A binder for the carrier domain of Novobiocin biosynthesis protein H, from Streptomyces niveus, faced a mixed chemical problem. It had to cover nonpolar side chains spread over two helices and a loop while accommodating the polar groups among them, which are costly to remove from water. All structures and binding effects described here were predicted by computation, and none was measured.

Target sequence: GPRTPAEKVLCDIFRDLFDLVEIDVRSNFFEMGGNSILAVDLIQRAQEAGLTLMPRTVIDHPTIEQLAAIATLEE

Starting minibinder, 73 residues: MEEILREFRERLEEIAGKNDDLIFIGDRLYGEVEDLFKELERRGELSPKVGREIANEVIRIMEKLRDIINAAR

Here is the predicted structure of the unmutated complex.
């Protein structure tokens, strides 16, 4: 499960985007059916929750675990 | 449909300006809409109205993303 506040936020967003009950922090956004249009939605939702993600970051680092780590550093 | 895609690409490039992050995602968005248009055309579901509605929605999303990225920088 999510281990940090950022991971919890991103888990909630991923569950909403994919309409799922459970999600693994190591699941790959694009393997779950994500695309660039949905990635922009992710970035918007993350920003609303106080996490700043850049488009290239999402494309290059497609798991909750990776994104949570990078979002904390980019503050 | 070529005209719609050309206008769409021009608008994405206008929104992106010189911002490398916006250029990167704009290029990806264009390719994904182009692929969607090809699929809808194959299914007999693409019309000028549908094509313009899709393009306009993606432009709105791109404009919101520009605002987020500009605020972060």
């Amino acid at each position: 499960g999510p281990r940090t506040p950022a991971e919890k936020v991103l888990c909630d967003i991923f569950r909403d985007l994919f309409d799922l009950v459970e999600i693994d922090v190591r699941s790959n956004f694009f393997e779950m059916g994500g695309n660039s249009i949905l990635a922009v939605d992710l970035i918007q939702r993350a920003q609303e929750a106080g996490l700043t993600l850049m488009p290239r970051t999402v494309i290059d680092h497609p798991t909750i675990e990776q994104l949570a780590a990078i979002a904390t550093l980019e503050e | 449909m070529e005209e719609i895609l050309r206008e769409f690409r021009e608008r994405l490039e206008e929104i992106a300006g010189k911002n490398d992050d916006l250029i990167f995602i704009g290029d990806r968005l264009y390719g994904e809409v182009e692929d969607l248009f090809k699929e809808l055309e194959r299914r007999g579901e693409l019309s000028p109205k549908v094509g313009r509605e899709i393009a306009n929605e993606v432009i709105r999303i791109m404009e919101k993303l520009r605002d987020i990225i500009n605020a972060a920088r």

The binder met the site with its second and third helices. From helix 2, Phe24, Ile25 and Leu29 lay across a surface that included target Ile37, Val40, Pro55 and Ile59, while Arg28 and Glu32 hydrogen-bonded to target Ser36. Helix 3 ran past target Val40, Ile43, Gln44 and Gln47 to reach Met54 and Pro55. Each mutant was made from, and compared with, the best design so far, called the incumbent.

Lys64Asn, in binder helix 3, left computed binding about the same and was not kept. The long lysine side chain had rested against target Gln44, whereas the shorter asparagine only grazed it. That contact apparently contributed little.

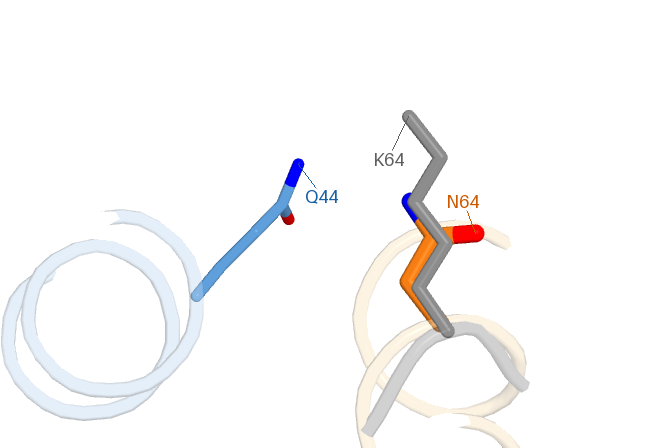
Lys64Asn beside target Gln44, with the old side chain in gray, the new one in orange and the target's residues in blue. Dashes in these pictures mark polar contacts in a single prediction; the text counts only contacts that most of the models share.

Glu32Tyr, in helix 2, was predicted to weaken binding greatly. Glutamate had lain against target Asn35 and Ser36, hydrogen-bonding to the Ser36 side chain and to the backbone of Ser36 and Ile37. Those two residues begin a helix, where backbone NH groups lack their usual partners. A bulky phenol probably could not serve them as the carboxylate had, although the mutant could not be placed reliably on the target.

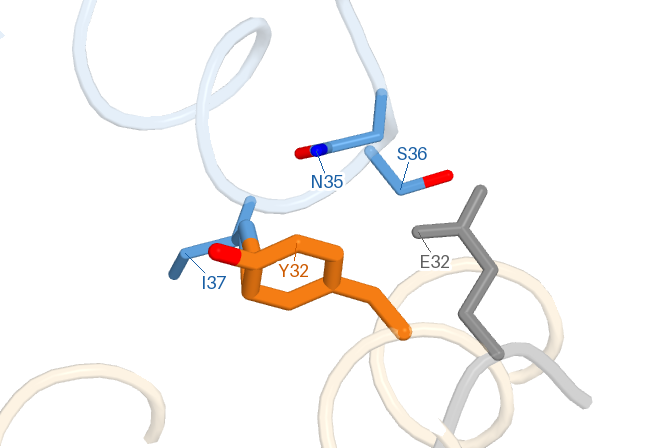
Glu32Tyr with target Asn35, Ser36 and Ile37.

Leu65Trp, in helix 3, was computed to be unfavorable. Leucine had sat among target Val40, Ile43 and Pro55, a nonpolar cluster spanning both helices of the site. No dependable binding arrangement emerged for the tryptophan mutant, so it is only an inference that the indole was too large for this space.

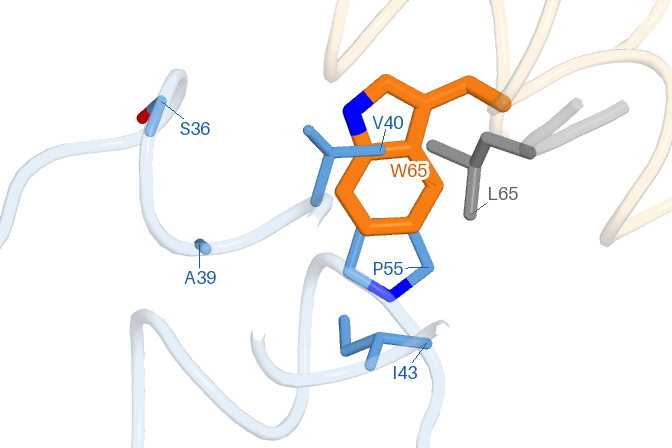
Leu65Trp with target Ser36, Ala39, Val40, Ile43 and Pro55.

Ala72Ser, at the end of helix 3, made no appreciable difference to predicted binding. Alanine had only brushed target Thr52 and Met54, and serine held no lasting contact. There seemed to be little to lose at this edge, and the starting design remained the incumbent.

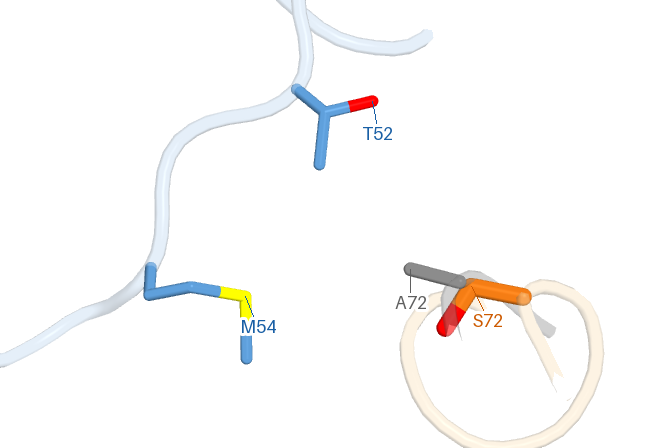
Ala72Ser near target Thr52 and Met54.

With Leu65Gln, computed binding went down. Glutamine is much closer to leucine in size than tryptophan is, but it offered a polar amide where target Val40, Ile43 and Pro55 had met hydrocarbon. The placement of the binder was again uncertain. Together, the two substitutions suggested that position 65 needed both moderate size and nonpolar character.

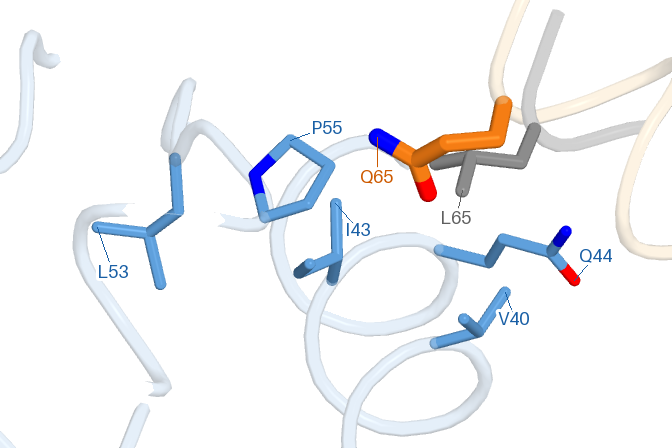
Leu65Gln with target Val40, Ile43, Gln44, Leu53 and Pro55.

Asp21Glu, near the start of helix 2, was predicted to strengthen binding, and this mutant became the incumbent. Aspartate had scarcely reached target Met54 and Pro55. Glutamate settled against both, as well as Arg56, and formed a hydrogen bond to the Arg56 backbone. Because the charge was unchanged, the likely cause was reach: one more methylene group carried the carboxylate to the first turn of a target helix.

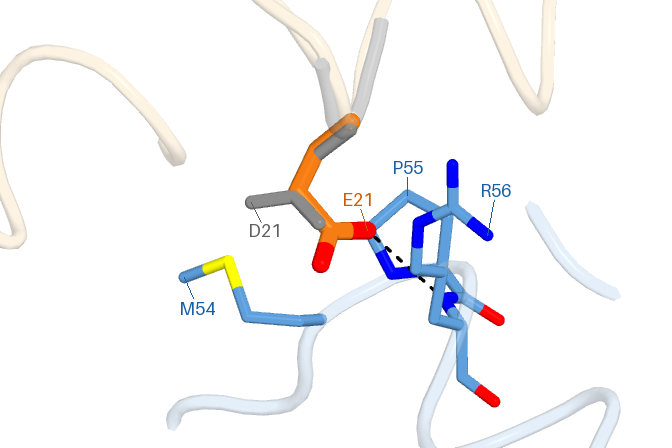
Asp21Glu with target Met54, Pro55 and Arg56.

Leu29Val, in helix 2, brought a predicted gain and was carried forward with Glu21. In the incumbent, leucine had touched target Ser36, Ile37 and Val40. Valine kept the first two and gave up Val40, while binder Ile25 came into contact with Ser36. The smaller side chain may have let the helix sit more snugly, showing how a residue can touch less of a target and still suit it better.

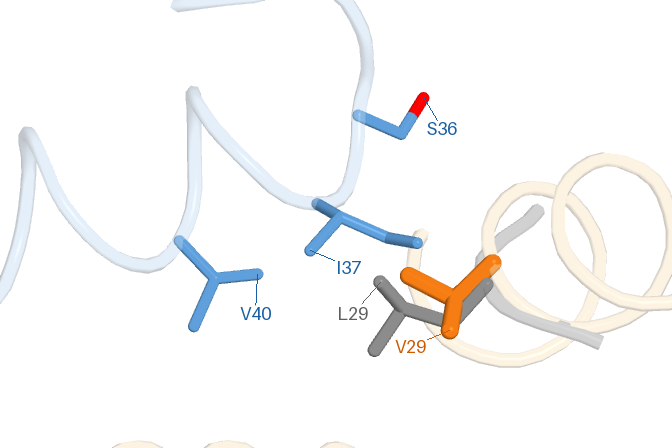
Leu29Val with target Ser36, Ile37 and Val40.

Phe24Met, also in helix 2, was neutral in the calculation and was not adopted. Methionine covered target Pro55, Arg56 and Ile59 just as the ring had, and binder Glu21 regained a contact with Arg56 that came and went between models. A flexible nonpolar chain could evidently stand in for an aromatic one here.

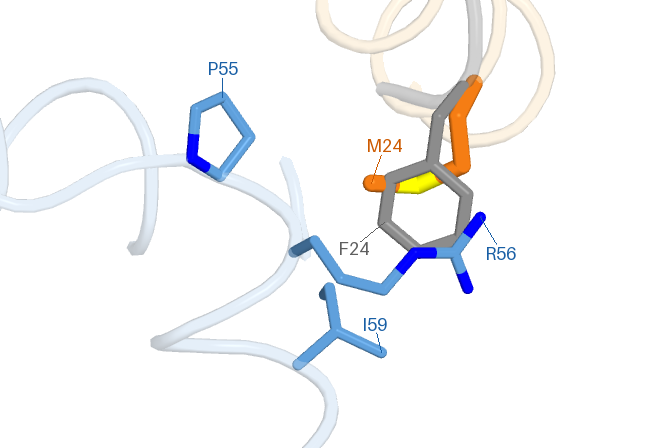
Phe24Met against target Pro55, Arg56 and Ile59.

Glu32Thr produced a large predicted loss. Threonine made no persistent contact with the target, so the hydrogen bonds from this position to Ser36 and Ile37 disappeared. The binder also shifted: its Ile25 left target Ser36, its Arg28 lost the hydrogen bond to that serine, and its Leu65 left target Pro55. Threonine was probably too short to reach an anchoring point that helped position both binder helices.

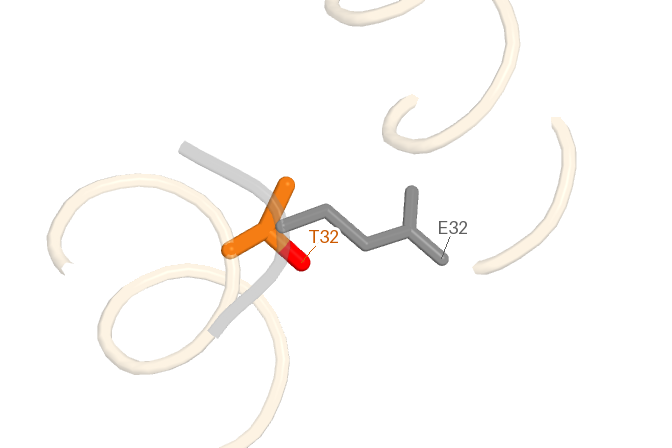
Glu32Thr, with the old binder superimposed on the new pose and no target residue near enough to draw.

Arg73Gln, at the binder's C-terminus, was favored by the calculation and joined Glu21 and Val29 in the incumbent. Arginine had made no stable contact with the target, and glutamine only skimmed Met54. The substitution also removed a positive charge, but the contacts did not explain the result.

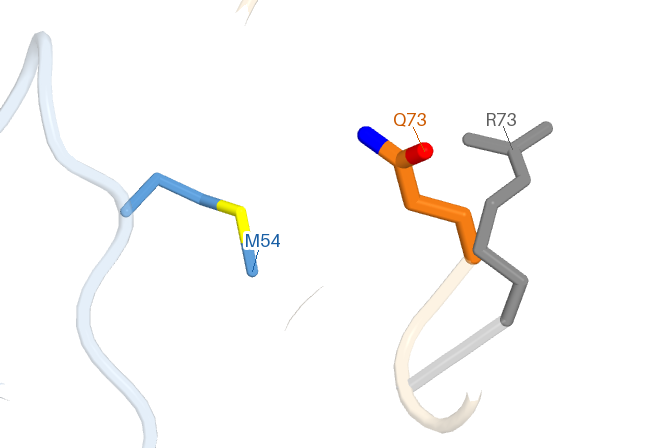
Arg73Gln near target Met54.

Ile69Val, in helix 3, left predicted binding essentially unchanged, and isoleucine stayed. Both branched side chains rested on target Met54 and Pro55, and in the mutant the neighboring binder Ile68 also reached target Ile43. The extra carbon of isoleucine appeared dispensable while that surface remained covered.

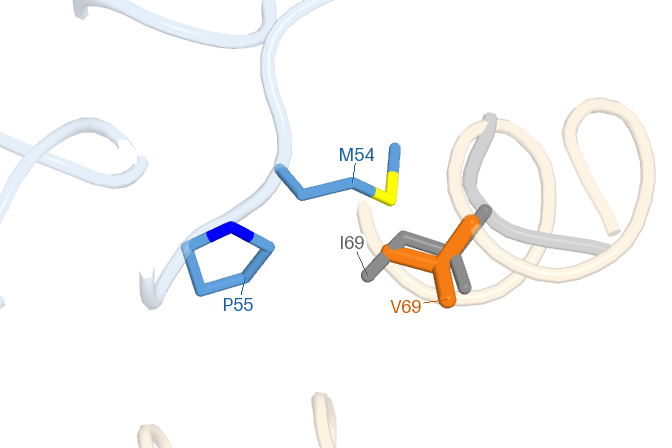
Ile69Val against target Met54 and Pro55.

Met62Trp, also in helix 3, was disfavored by the calculation. Methionine had lain against target Val40 in the incumbent, but tryptophan found no consistent contact despite its greater size. The rigid indole presumably could not follow the path that a flexible chain had taken to the valine.

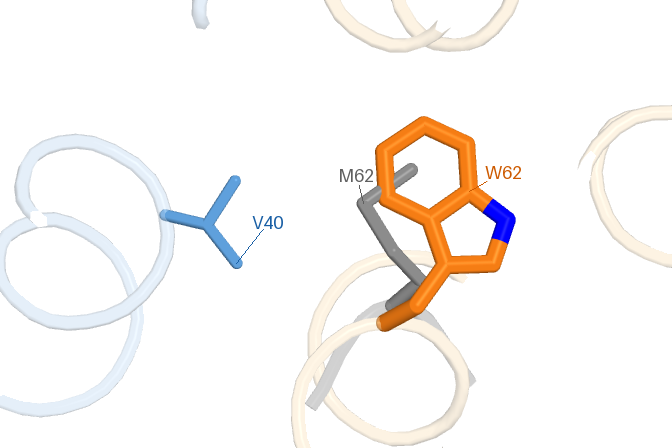
Met62Trp near target Val40.

With Glu32Asn, computed binding held about level, and the incumbent stood. Asparagine touched target Asn35 and Ile37 and preserved the hydrogen bonds to the backbone of Ser36 and Ile37. Bonds to the Ser36 side chain were lost, both from position 32 and from binder Arg28. Since a neutral amide sufficed, the important feature was probably an acceptor oxygen placed at the target backbone, with the negative charge and the bonds to the serine hydroxyl mattering less.

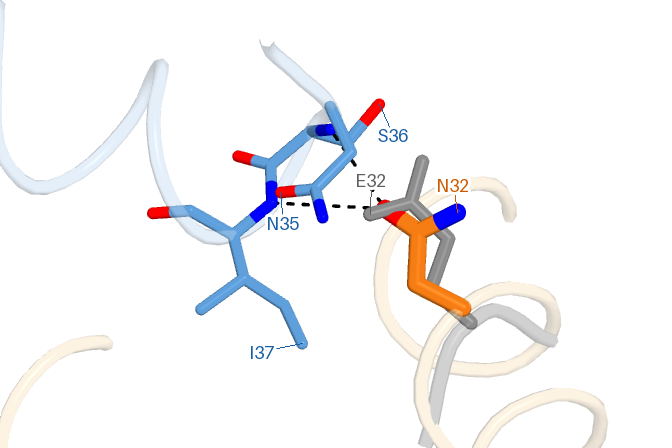
Glu32Asn with target Asn35, Ser36 and Ile37.

Phe24Leu was computed to be neither favorable nor unfavorable and was set aside. Leucine stayed against target Arg56 and Ile59 but no longer reached Pro55. As with methionine, this suggested a position tolerant of different nonpolar shapes, perhaps because other binder residues also covered the proline.

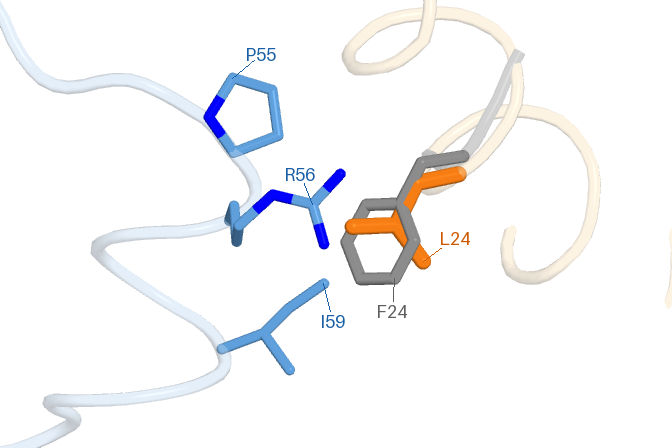
Phe24Leu with target Pro55, Arg56 and Ile59.

Glu32Met sent computed binding sharply down. Methionine lay against target Asn35, Ser36 and Ile37, as glutamate had, but made none of its hydrogen bonds. The comparison with asparagine was instructive, because keeping the backbone bonds had been tolerated whereas keeping only the packing was not. Methionine likely shielded the backbone NH groups from water without giving them a partner.

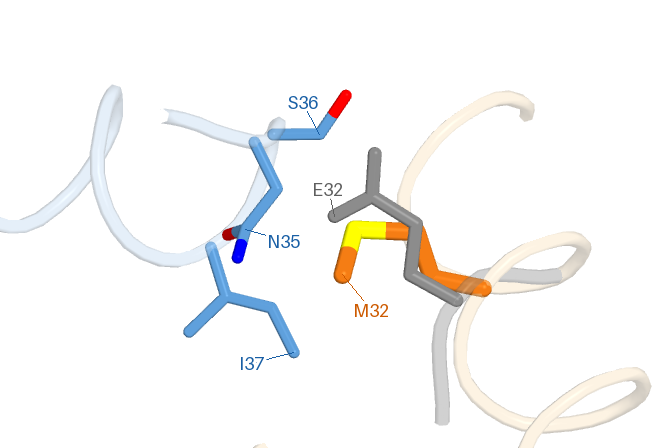
Glu32Met with target Asn35, Ser36 and Ile37.

Asp20His, at the start of helix 2, had no clear effect on predicted binding and was not retained. Aspartate had made only glancing contact with target Arg56, and histidine made none that lasted. Although aspartate and arginine carry opposite charges, their loose pairing seemed to be worth little.

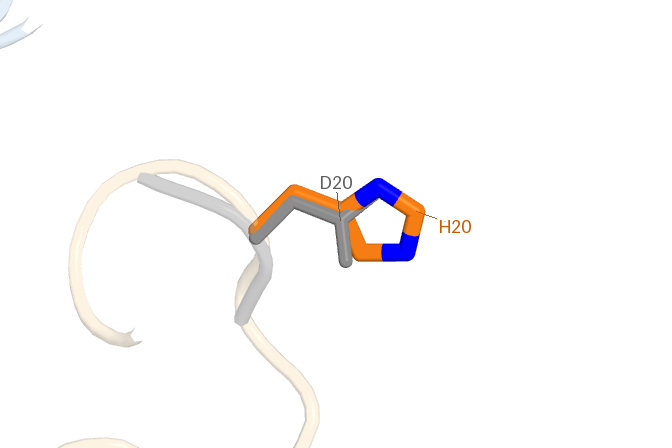
Asp20His, with no target residue close enough to be shown.

The best design overall was Asp21Glu + Leu29Val + Arg73Gln, which was predicted to bind far better than the starting design.

Final sequence: MEEILREFRERLEEIAGKNDELIFIGDRVYGEVEDLFKELERRGELSPKVGREIANEVIRIMEKLRDIINAAQ

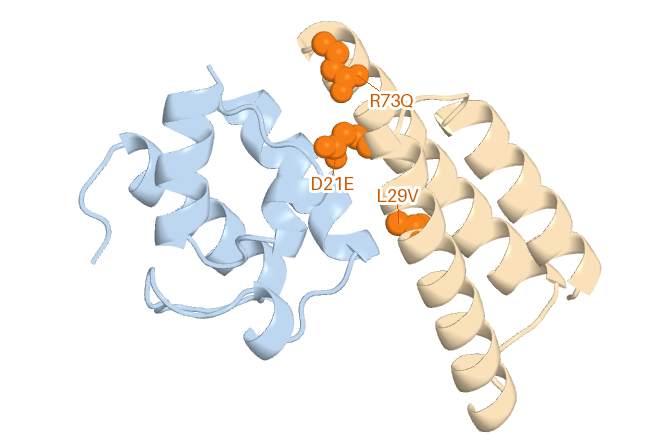
The final complex, with the target in pale blue, the binder in pale orange and the side chains that differ from the start as orange spheres.

For this target, the predictions favored a binder that offered hydrogen-bond acceptors to the backbone at the start of two helices. Binder position 32 was the most sensitive of those tested: glutamate or asparagine engaged target Ser36 and Ile37, whereas tyrosine, threonine and methionine brought large predicted losses. At binder position 21, glutamate reached the backbone of target Arg56 where aspartate fell short.

Between these anchors, the predictions favored nonpolar side chains of moderate size: leucine at binder position 65 against target Val40, Ile43 and Pro55, methionine at 62 against Val40, and valine at 29 against Ser36 and Ile37. Tryptophan at 62 or 65 and glutamine at 65 were choices to avoid, while positions 24 and 69 accepted the other nonpolar residues tried. At the margins, the substitutions at binder positions 20, 64 and 72 mattered little, and glutamine was preferred to arginine at 73 for reasons the contacts left open.